The site on the transcription elongation factor GreA posed a problem of mixed chemistry. Prolines, small loop residues and hydrophobic side chains lay among glutamates and serines, so a helical binder had to cover nonpolar surface without stranding the polar groups beside it. Nothing was tested at the bench: all structures and effects on binding are a model's predictions.

Target sequence: MLQKYPMTLEGKKKLEEELNYLKNVRQQEITEEIKRLRKFCDFEEDKCFSESLEQQSLVRERIKDIEEILNNIELVYSNSELHEAIIIGSTVKFMELPNGSQEIYTIVSPVEANPSKNKISVESPIGRGLLGHKESDNVQIETPAGEVNLRILEVS

Starting minibinder, 90 residues: DRDERDREERRILYRAIEIFDQLQREFREMERDARRGRRIDFEEMEELLEAIRRLERLLRRLEDPGAERLLRYVERLLRRAEEFFRRARR

Predicted complex (target, then binder):
Amino acid sequence: MLQKYPMTLEGKKKLEEELNYLKNVRQQEITEEIKRLRKFCDFEEDKCFSESLEQQSLVRERIKDIEEILNNIELVYSNSELHEAIIIGSTVKFMELPNGSQEIYTIVSPVEANPSKNKISVESPIGRGLLGHKESDNVQIETPAGEVNLRILEVS
Amino acid sequence: DRDERDREERRILYRAIEIFDQLQREFREMERDARRGRRIDFEEMEELLEAIRRLERLLRRLEDPGAERLLRYVERLLRRAEEFFRRARR
């Protein structure tokens, strides 16, 4: 079953820019580095090439992930300045009910997720649970740590 | 103060939930790559194991009941990852 990724036009453009950079700049840099290393190392020396080959693999995987997302985008056209539903790219401020802490997370594609920097995947427990909700909604989310009840304070 | 400490533990727990999801996805990617016959990067495996162990240590310091619940999931992931790496080294 095809996964659709709701995304604004700005979000789509950002991914397209990253894709272009990876395909036309970063891949070329890695290819040239490998060519340079071949002059000084036997091709079969694992240590000599291993970092560059790993980087090549990581870039290929990132390209594949971005292409999958871009091929499965569902564009979301929201009224500007309206408190629209949470989508990929939204920054969400919420509070755990009844009197818990406030948190701020940015909902991103799975490949952009970095929980240590408050960027959570749209497919993660909290990201999935927030998707589609609006300011002032109360949301009940199942997580591996238990059920959490959140009030959405701000979406931007 | 006690209320502030409880709120700080909840902040940490929320982040831990998301980190666990990320680590679980990374492990599943490694399993998938191995089934496809790809060569396994042992340095990446060691980094994943260390990240899981760091999360385990973090959760053990928390008093929040959710941390104990999440810790059981983290311990299960660690056991699976350690067994996977052991088999991959044969």
């Amino acid at each position: 079953m095809l996964q659709k990724y709701p995304m604004t036009l700005e979000g789509k453009k950002k991914l397209e820019e990253e894709l272009n950079y990876l395909k036309n700049v970063r891949q070329q840099e890695i290819t040239e580095e490998i060519k340079r290393l071949r002059k000084f190392c036997d091709f079969e020396e694992d240590k000599c090439f291993s970092e560059s080959l790993e980087q090549q693999s990581l870039v290929r995987e990132r390209i594949k992930d971005i292409e999958e997302i871009l091929n499965n985008i569902e564009l979301v056209y929201s009224n500007s300045e309206l408190h629209e539903a949470i989508i990929i790219g939204s920054t969400v401020k919420f509070m755990e009910l009844p009197n818990g802490s406030q948190e701020i997370y940015t909902i991103v594609s799975p490949v952009e997720a970095n929980p240590s920097k408050n960027k959570i995947s749209v497919e993660s427990p909290i990201g999935r649970g927030l998707l589609g909700h609006k300011e002032s909604d109360n949301v009940q989310i199942e997580t591996p740590a238990g059920e959490v009840n959140l009030r959405i304070l701000e979406v931007s | 103060d006690r209320d502030e400490r409880d709120r700080e533990e909840r902040r940490i727990l929320y982040r831990a939930i998301e980190i666990f999801d990320q680590l679980q996805r990374e492990f599943r990617e490694m399993e998938r790559d191995a089934r496809r016959g790809r060569r396994i990067d042992f340095e990446e495996m060691e980094e994943l194991l260390e990240a899981i162990r760091r999360l385990e240590r973090l959760l053990r310091r928390l008093e929040d009941p959710g941390a104990e619940r999440l810790l059981r999931y983290v311990e299960r992931l660690l056991r699976r990852a350690e067994e996977f790496f052991r088999r991959a080294r044969r």

The binder met the target with helices 1 and 3. Each variant was made from the incumbent, the best design up to that point, and compared with it.

R7F replaced a helix 1 arginine that grazed target loop residues G100 and S101. Bearing this substitution, the binder was predicted to bind with about unchanged strength. The phenylalanine rested on target G100, but a glycine offers a ring little to bury itself against, which may explain the indifference. The starting design remained the incumbent.

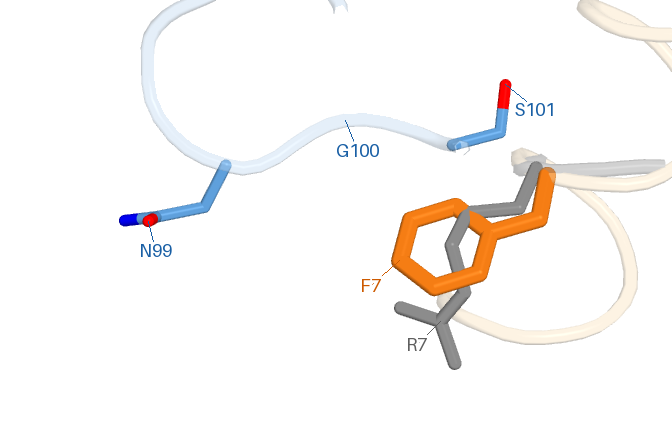
R7F near target N99, G100 and S101, with the old binder laid onto the new pose; the old side chain is gray, the new one orange and the target's residues blue. Only one of the repeated predictions is pictured each time, with dashes for its possible hydrogen bonds; a bond that most other predictions lack is treated as absent in the text.

R15K, R39H and Y73A came together. In the binder, R15 on helix 1 hydrogen-bonded to target N118, loop residue R39 had no lasting contact, and Y73 on helix 3 leaned on target P144. The modelled complex was about as tight as the incumbent's. K15 kept the hydrogen bond, while neither H39 nor A73 engaged the target. Binder Y14 also lost target F94, and binder E18 its bond to the backbone of target I126. The ring at 73 seemed dispensable in this combination, and the mutations were not kept.

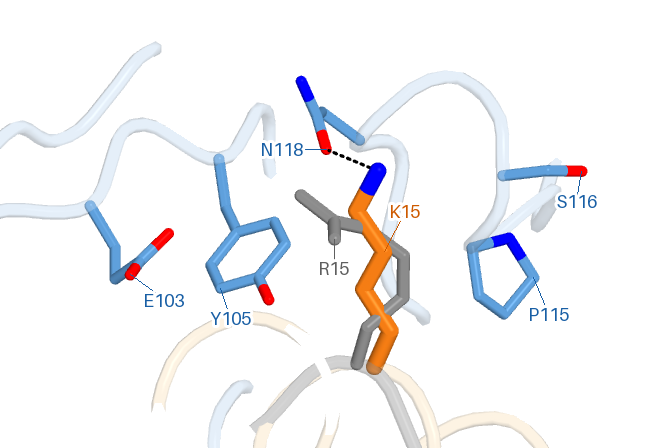
R15K with target E103, Y105, P115, S116 and N118.

Q22V changed a helix 1 glutamine that only brushed target A113 and P115. As a result, predicted affinity was gained. The valine settled against target P115, and a compact nonpolar group probably suited the proline ring better than a flexible amide. The gain came although binder Y14 lost target F94, binder I17 lost target P125, and binder E18 lost its backbone bond to target I126. This variant became the incumbent.

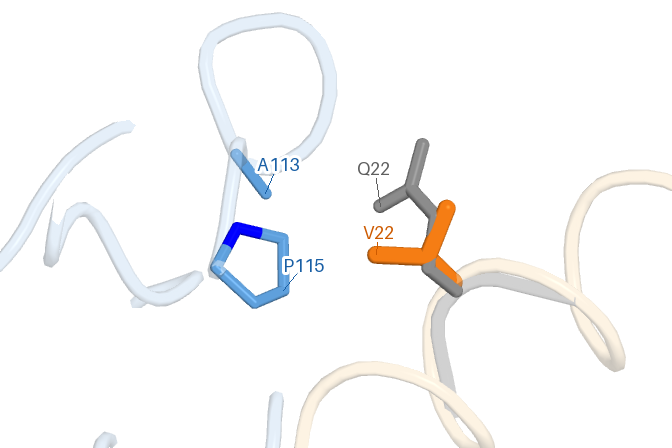
Q22V with target A113 and P115, the old binder laid onto the new pose.

Y14M, R32N and D33K all fell on helix 1. Binder Y14 hydrogen-bonded to target E96 and lay against it and E103, I126, V148 and L150, whereas binder R32 and D33 had no persistent contacts. With these substitutions, the binder was predicted to bind more strongly. M14 gave up the hydrogen bond and nestled among target F94, E96, I126 and L150; N32 and K33 stayed out of the interface. Binder R7, R10 and I17 gained nonpolar contact with target G100, E96 and P125 respectively, while binder R69 lost target G146. A pliable methionine may have fitted this largely hydrophobic patch better, but no variant isolated it. All three mutations passed into the new incumbent.

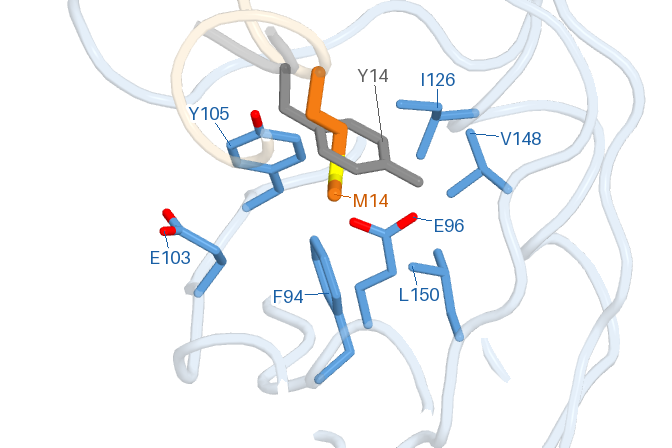
Y14M among target F94, E96, E103, Y105, I126, V148 and L150.

D21N, G66P and R69E involved both contacting helices. Binder D21 lay against target S124 and P125, G66 skimmed target A145, and R69 both touched A145 and hydrogen-bonded to its backbone. The complex was predicted to be far weaker than the incumbent's. No reliable binding pose emerged, so new contacts could not be read. Proline may have distorted helix 3, and glutamate cannot donate a hydrogen bond as arginine does, but the loss of the aspartate could also have mattered. The variant was dropped.

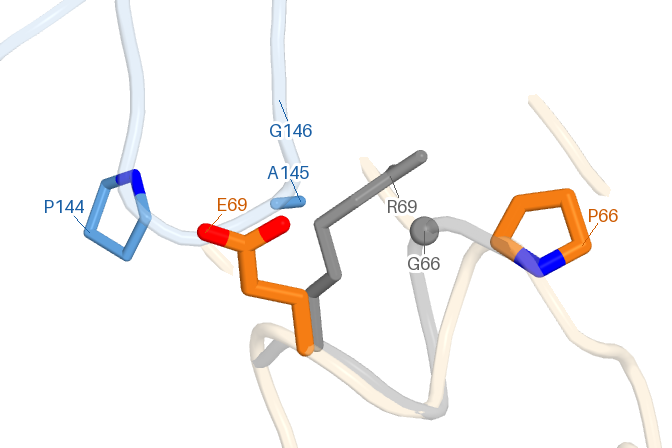
R69E and G66P near target P144, A145 and G146, the variant laid onto the earlier design's pose.

I19L exchanged a helix 1 isoleucine resting on target P115 for its isomer. Predicted affinity was essentially neither gained nor lost. The leucine only just reached the proline, suggesting that close contact from this position was not critical. The incumbent kept I19.

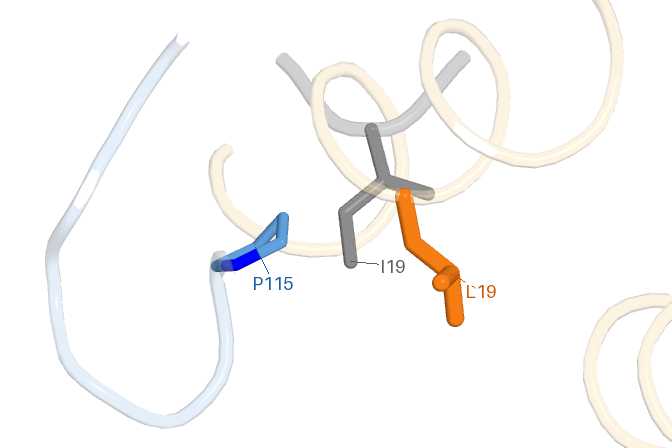
I19L beside target P115.

R10G removed a helix 1 side chain that lay along target E96 and formed a salt bridge with it. Bearing this substitution, the binder was expected to bind far less strongly, and it could not be placed on the target with any certainty. Glycine offers no positive charge and also favors helices poorly, so a lost ion pair, a loosened helix or both could have been responsible. R10 was retained.

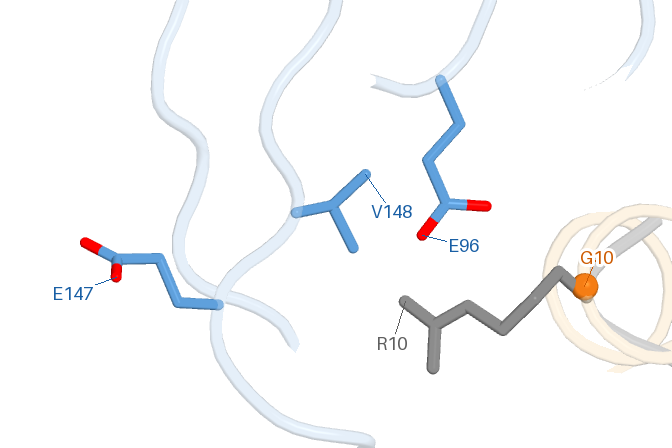
R10G with target E96, E147 and V148.

R7K shortened the arginine that by then touched target N99 and G100. The computed complex was about as tight as the incumbent's. Lysine kept contact with target N99 alone. Taken with the earlier phenylalanine, this suggested an edge position that demanded neither a particular charge nor a particular shape. The mutation was not carried forward.

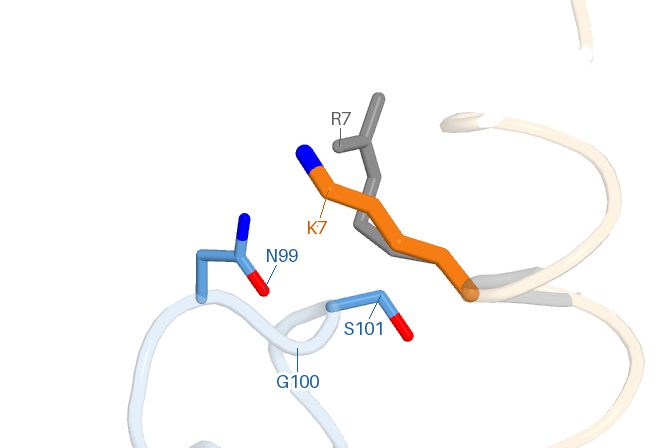
R7K with target N99, G100 and S101, the old binder laid onto the new pose.

R69P replaced the helix 3 arginine that touched target A145 and bonded to its backbone. As a result, predicted affinity was scarcely altered. Proline still lay against A145, without the hydrogen bond. Binder E29 came near the like charge of target E61, and binder R10 lost its nonpolar contact with target E96. The bond from position 69 thus appeared dispensable, making its loss an unlikely sole cause of the earlier drop with R69E. The incumbent stood.

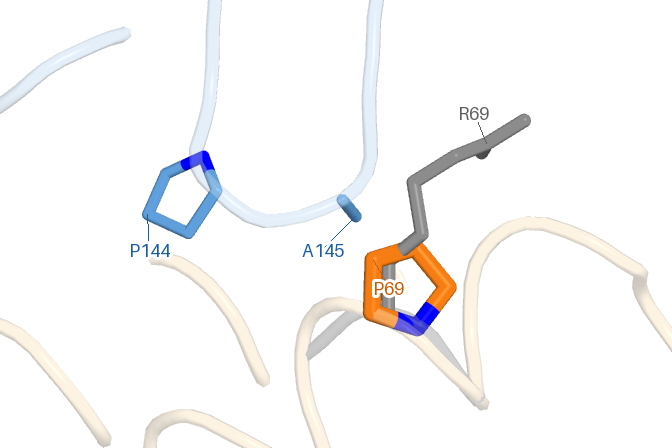
R69P with target P144 and A145, the old binder laid onto the new pose.

L13V, M14I and F20L altered hydrophobic residues along helix 1. Binder L13 contacted target A145, M14 the patch of target F94, E96, I126 and L150, and F20 target P144. So substituted, the binder was predicted to bind with much the same strength. V13 hardly reached A145, I14 kept only E96, and L20 still covered P144. Binder R69 regained target G146, while binder R10 lost nonpolar contact with E96. The contacts did not explain why the thinner packing cost so little, and the result cautioned against treating methionine as essential. None of these mutations was kept.

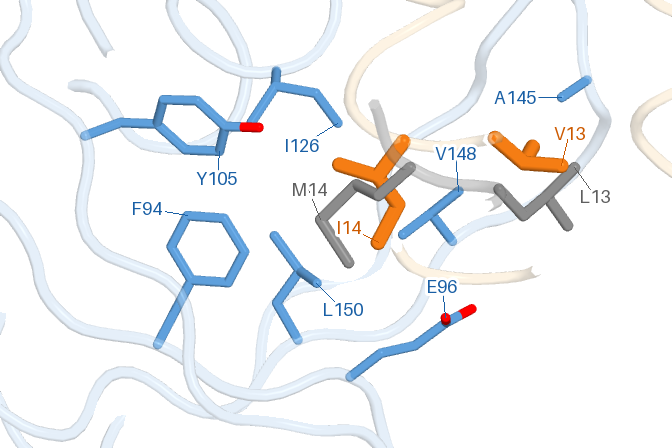
M14I and L13V with target F94, E96, Y105, I126, A145, V148 and L150.

R10N, I19V and D21E changed the binder's salt bridge partner for target E96, a residue resting on target P115, and the aspartate against target S124 and P125. The modelled complex was far weaker than the incumbent's, with no trustworthy pose. Asparagine is short and neutral, so loss of the salt bridge was a plausible cause, consistent with R10G. However, both variants that altered D21 had also fared badly, and its share could not be separated. The incumbent was unchanged.

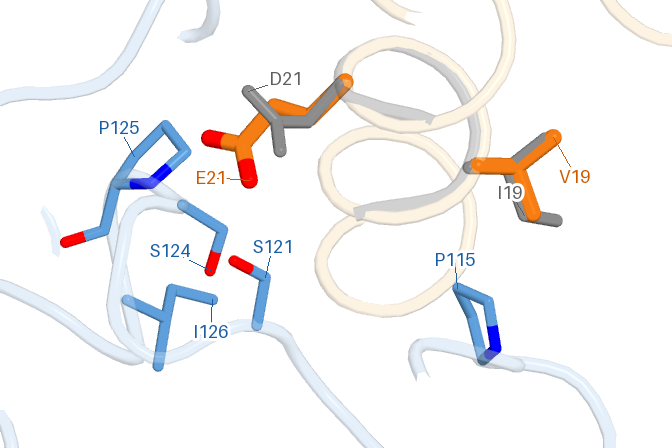
D21E and I19V with target P115, S121, S124, P125 and I126, the variant laid onto the earlier design's pose.

E18I was combined with G66R and R69P. Binder E18, on helix 1, lay against target P115, I120 and I126 and hydrogen-bonded to S124 and the I126 backbone. Binder G66 skimmed target A145, to which R69 was bonded. As a result of these mutations, much predicted affinity was lost. I18 touched target Y105, P115, I120 and I126 but made no hydrogen bonds. R66 grazed target E96 and A145, and P69 grazed target P144 and A145. Binder R15 gained a bond to target Y105, while binder R10, M14 and I17 lost packing against target E96, L150 and P125 respectively. Since R69P alone was tolerated, suspicion fell on covering polar target groups with isoleucine, or on adding bulk at 66. The variant was set aside.

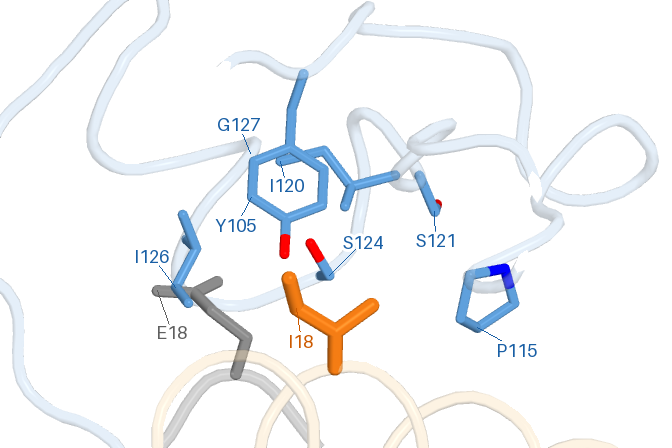
E18I among target Y105, P115, I120, S121, S124, I126 and G127.

R15K, now alone, replaced the arginine that touched target P115 and hydrogen-bonded to N118. Bearing it, the binder was predicted to bind about as strongly as before. Lysine reproduced both interactions, so either long cationic donor apparently served. R15 stayed.

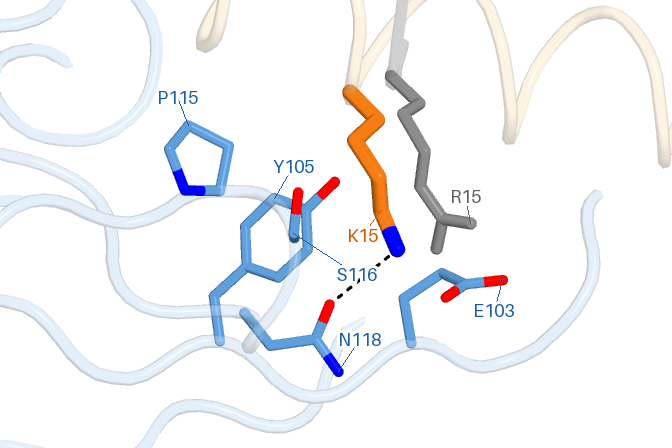
R15K with target E103, Y105, P115, S116 and N118.

L13M, L70F and Y73R surrounded one target loop, where binder L13 and L70 met A145 and binder Y73 met P144. The complex was predicted to be less tight than the incumbent's. M13 kept A145, F70 spanned P144 and A145, and R73 made only glancing contact with P144. Because alanine at 73 had been tolerated, the missing ring was an incomplete explanation. Crowding at 13 or 70, or a charge beside the proline, may have contributed. These mutations were discarded.

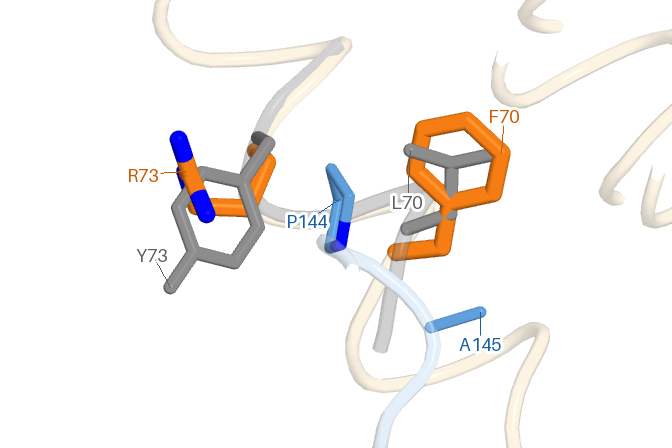
L70F and Y73R with target P144 and A145, the old binder laid onto the new pose.

R25Y replaced a helix 1 arginine lying against target P110. Predicted affinity was neither clearly gained nor lost. The tyrosine covered target P110 and V111, while binder R10 lost nonpolar contact with target E96. The added coverage may have been too peripheral to matter, and the mutation was not adopted.

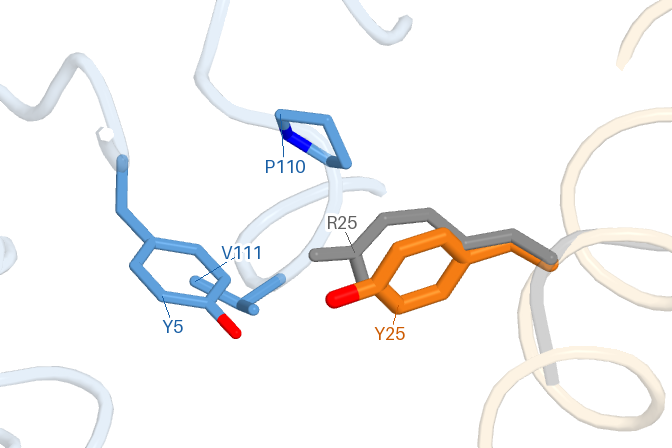
R25Y with target Y5, P110 and V111, the old binder laid onto the new pose.

The best design overall carried Y14M, Q22V, R32N and D33K. It was predicted to bind far better than the starting design, with a confidently modelled interface.

Final sequence: DRDERDREERRILMRAIEIFDVLQREFREMENKARRGRRIDFEEMEELLEAIRRLERLLRRLEDPGAERLLRYVERLLRRAEEFFRRARR

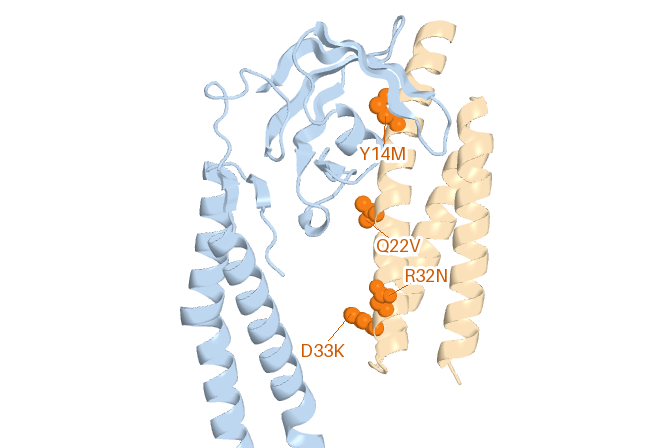
The whole final complex, with the target pale blue, the binder pale orange and the side chains that differ from the start as orange spheres.

The predictions favored an interface carried mainly by binder helix 1. Its best-supported features were arginine at 10, paired with target E96, and a compact hydrophobe, valine, at 22 against target P115. Evidence from combined mutations also favored glutamate at 18, bonding to target S124 and the I126 backbone, aspartate at 21 beside target S124 and P125, and a nonpolar residue such as methionine at 14 over target F94, I126 and L150. Hydrophobes at binder 13, 17, 20 and 70 covered the target's T143 to A145 loop, while positions 7, 15, 19 and 25 tolerated the replacements tried.

The predictions argued against removing the charge at 10 and, less certainly, against making 18 hydrophobic, altering D21, replacing G66 or adding bulk around target P144 and A145. Aromatic rings at the rim, at binder 7 or 25, brought no predicted benefit.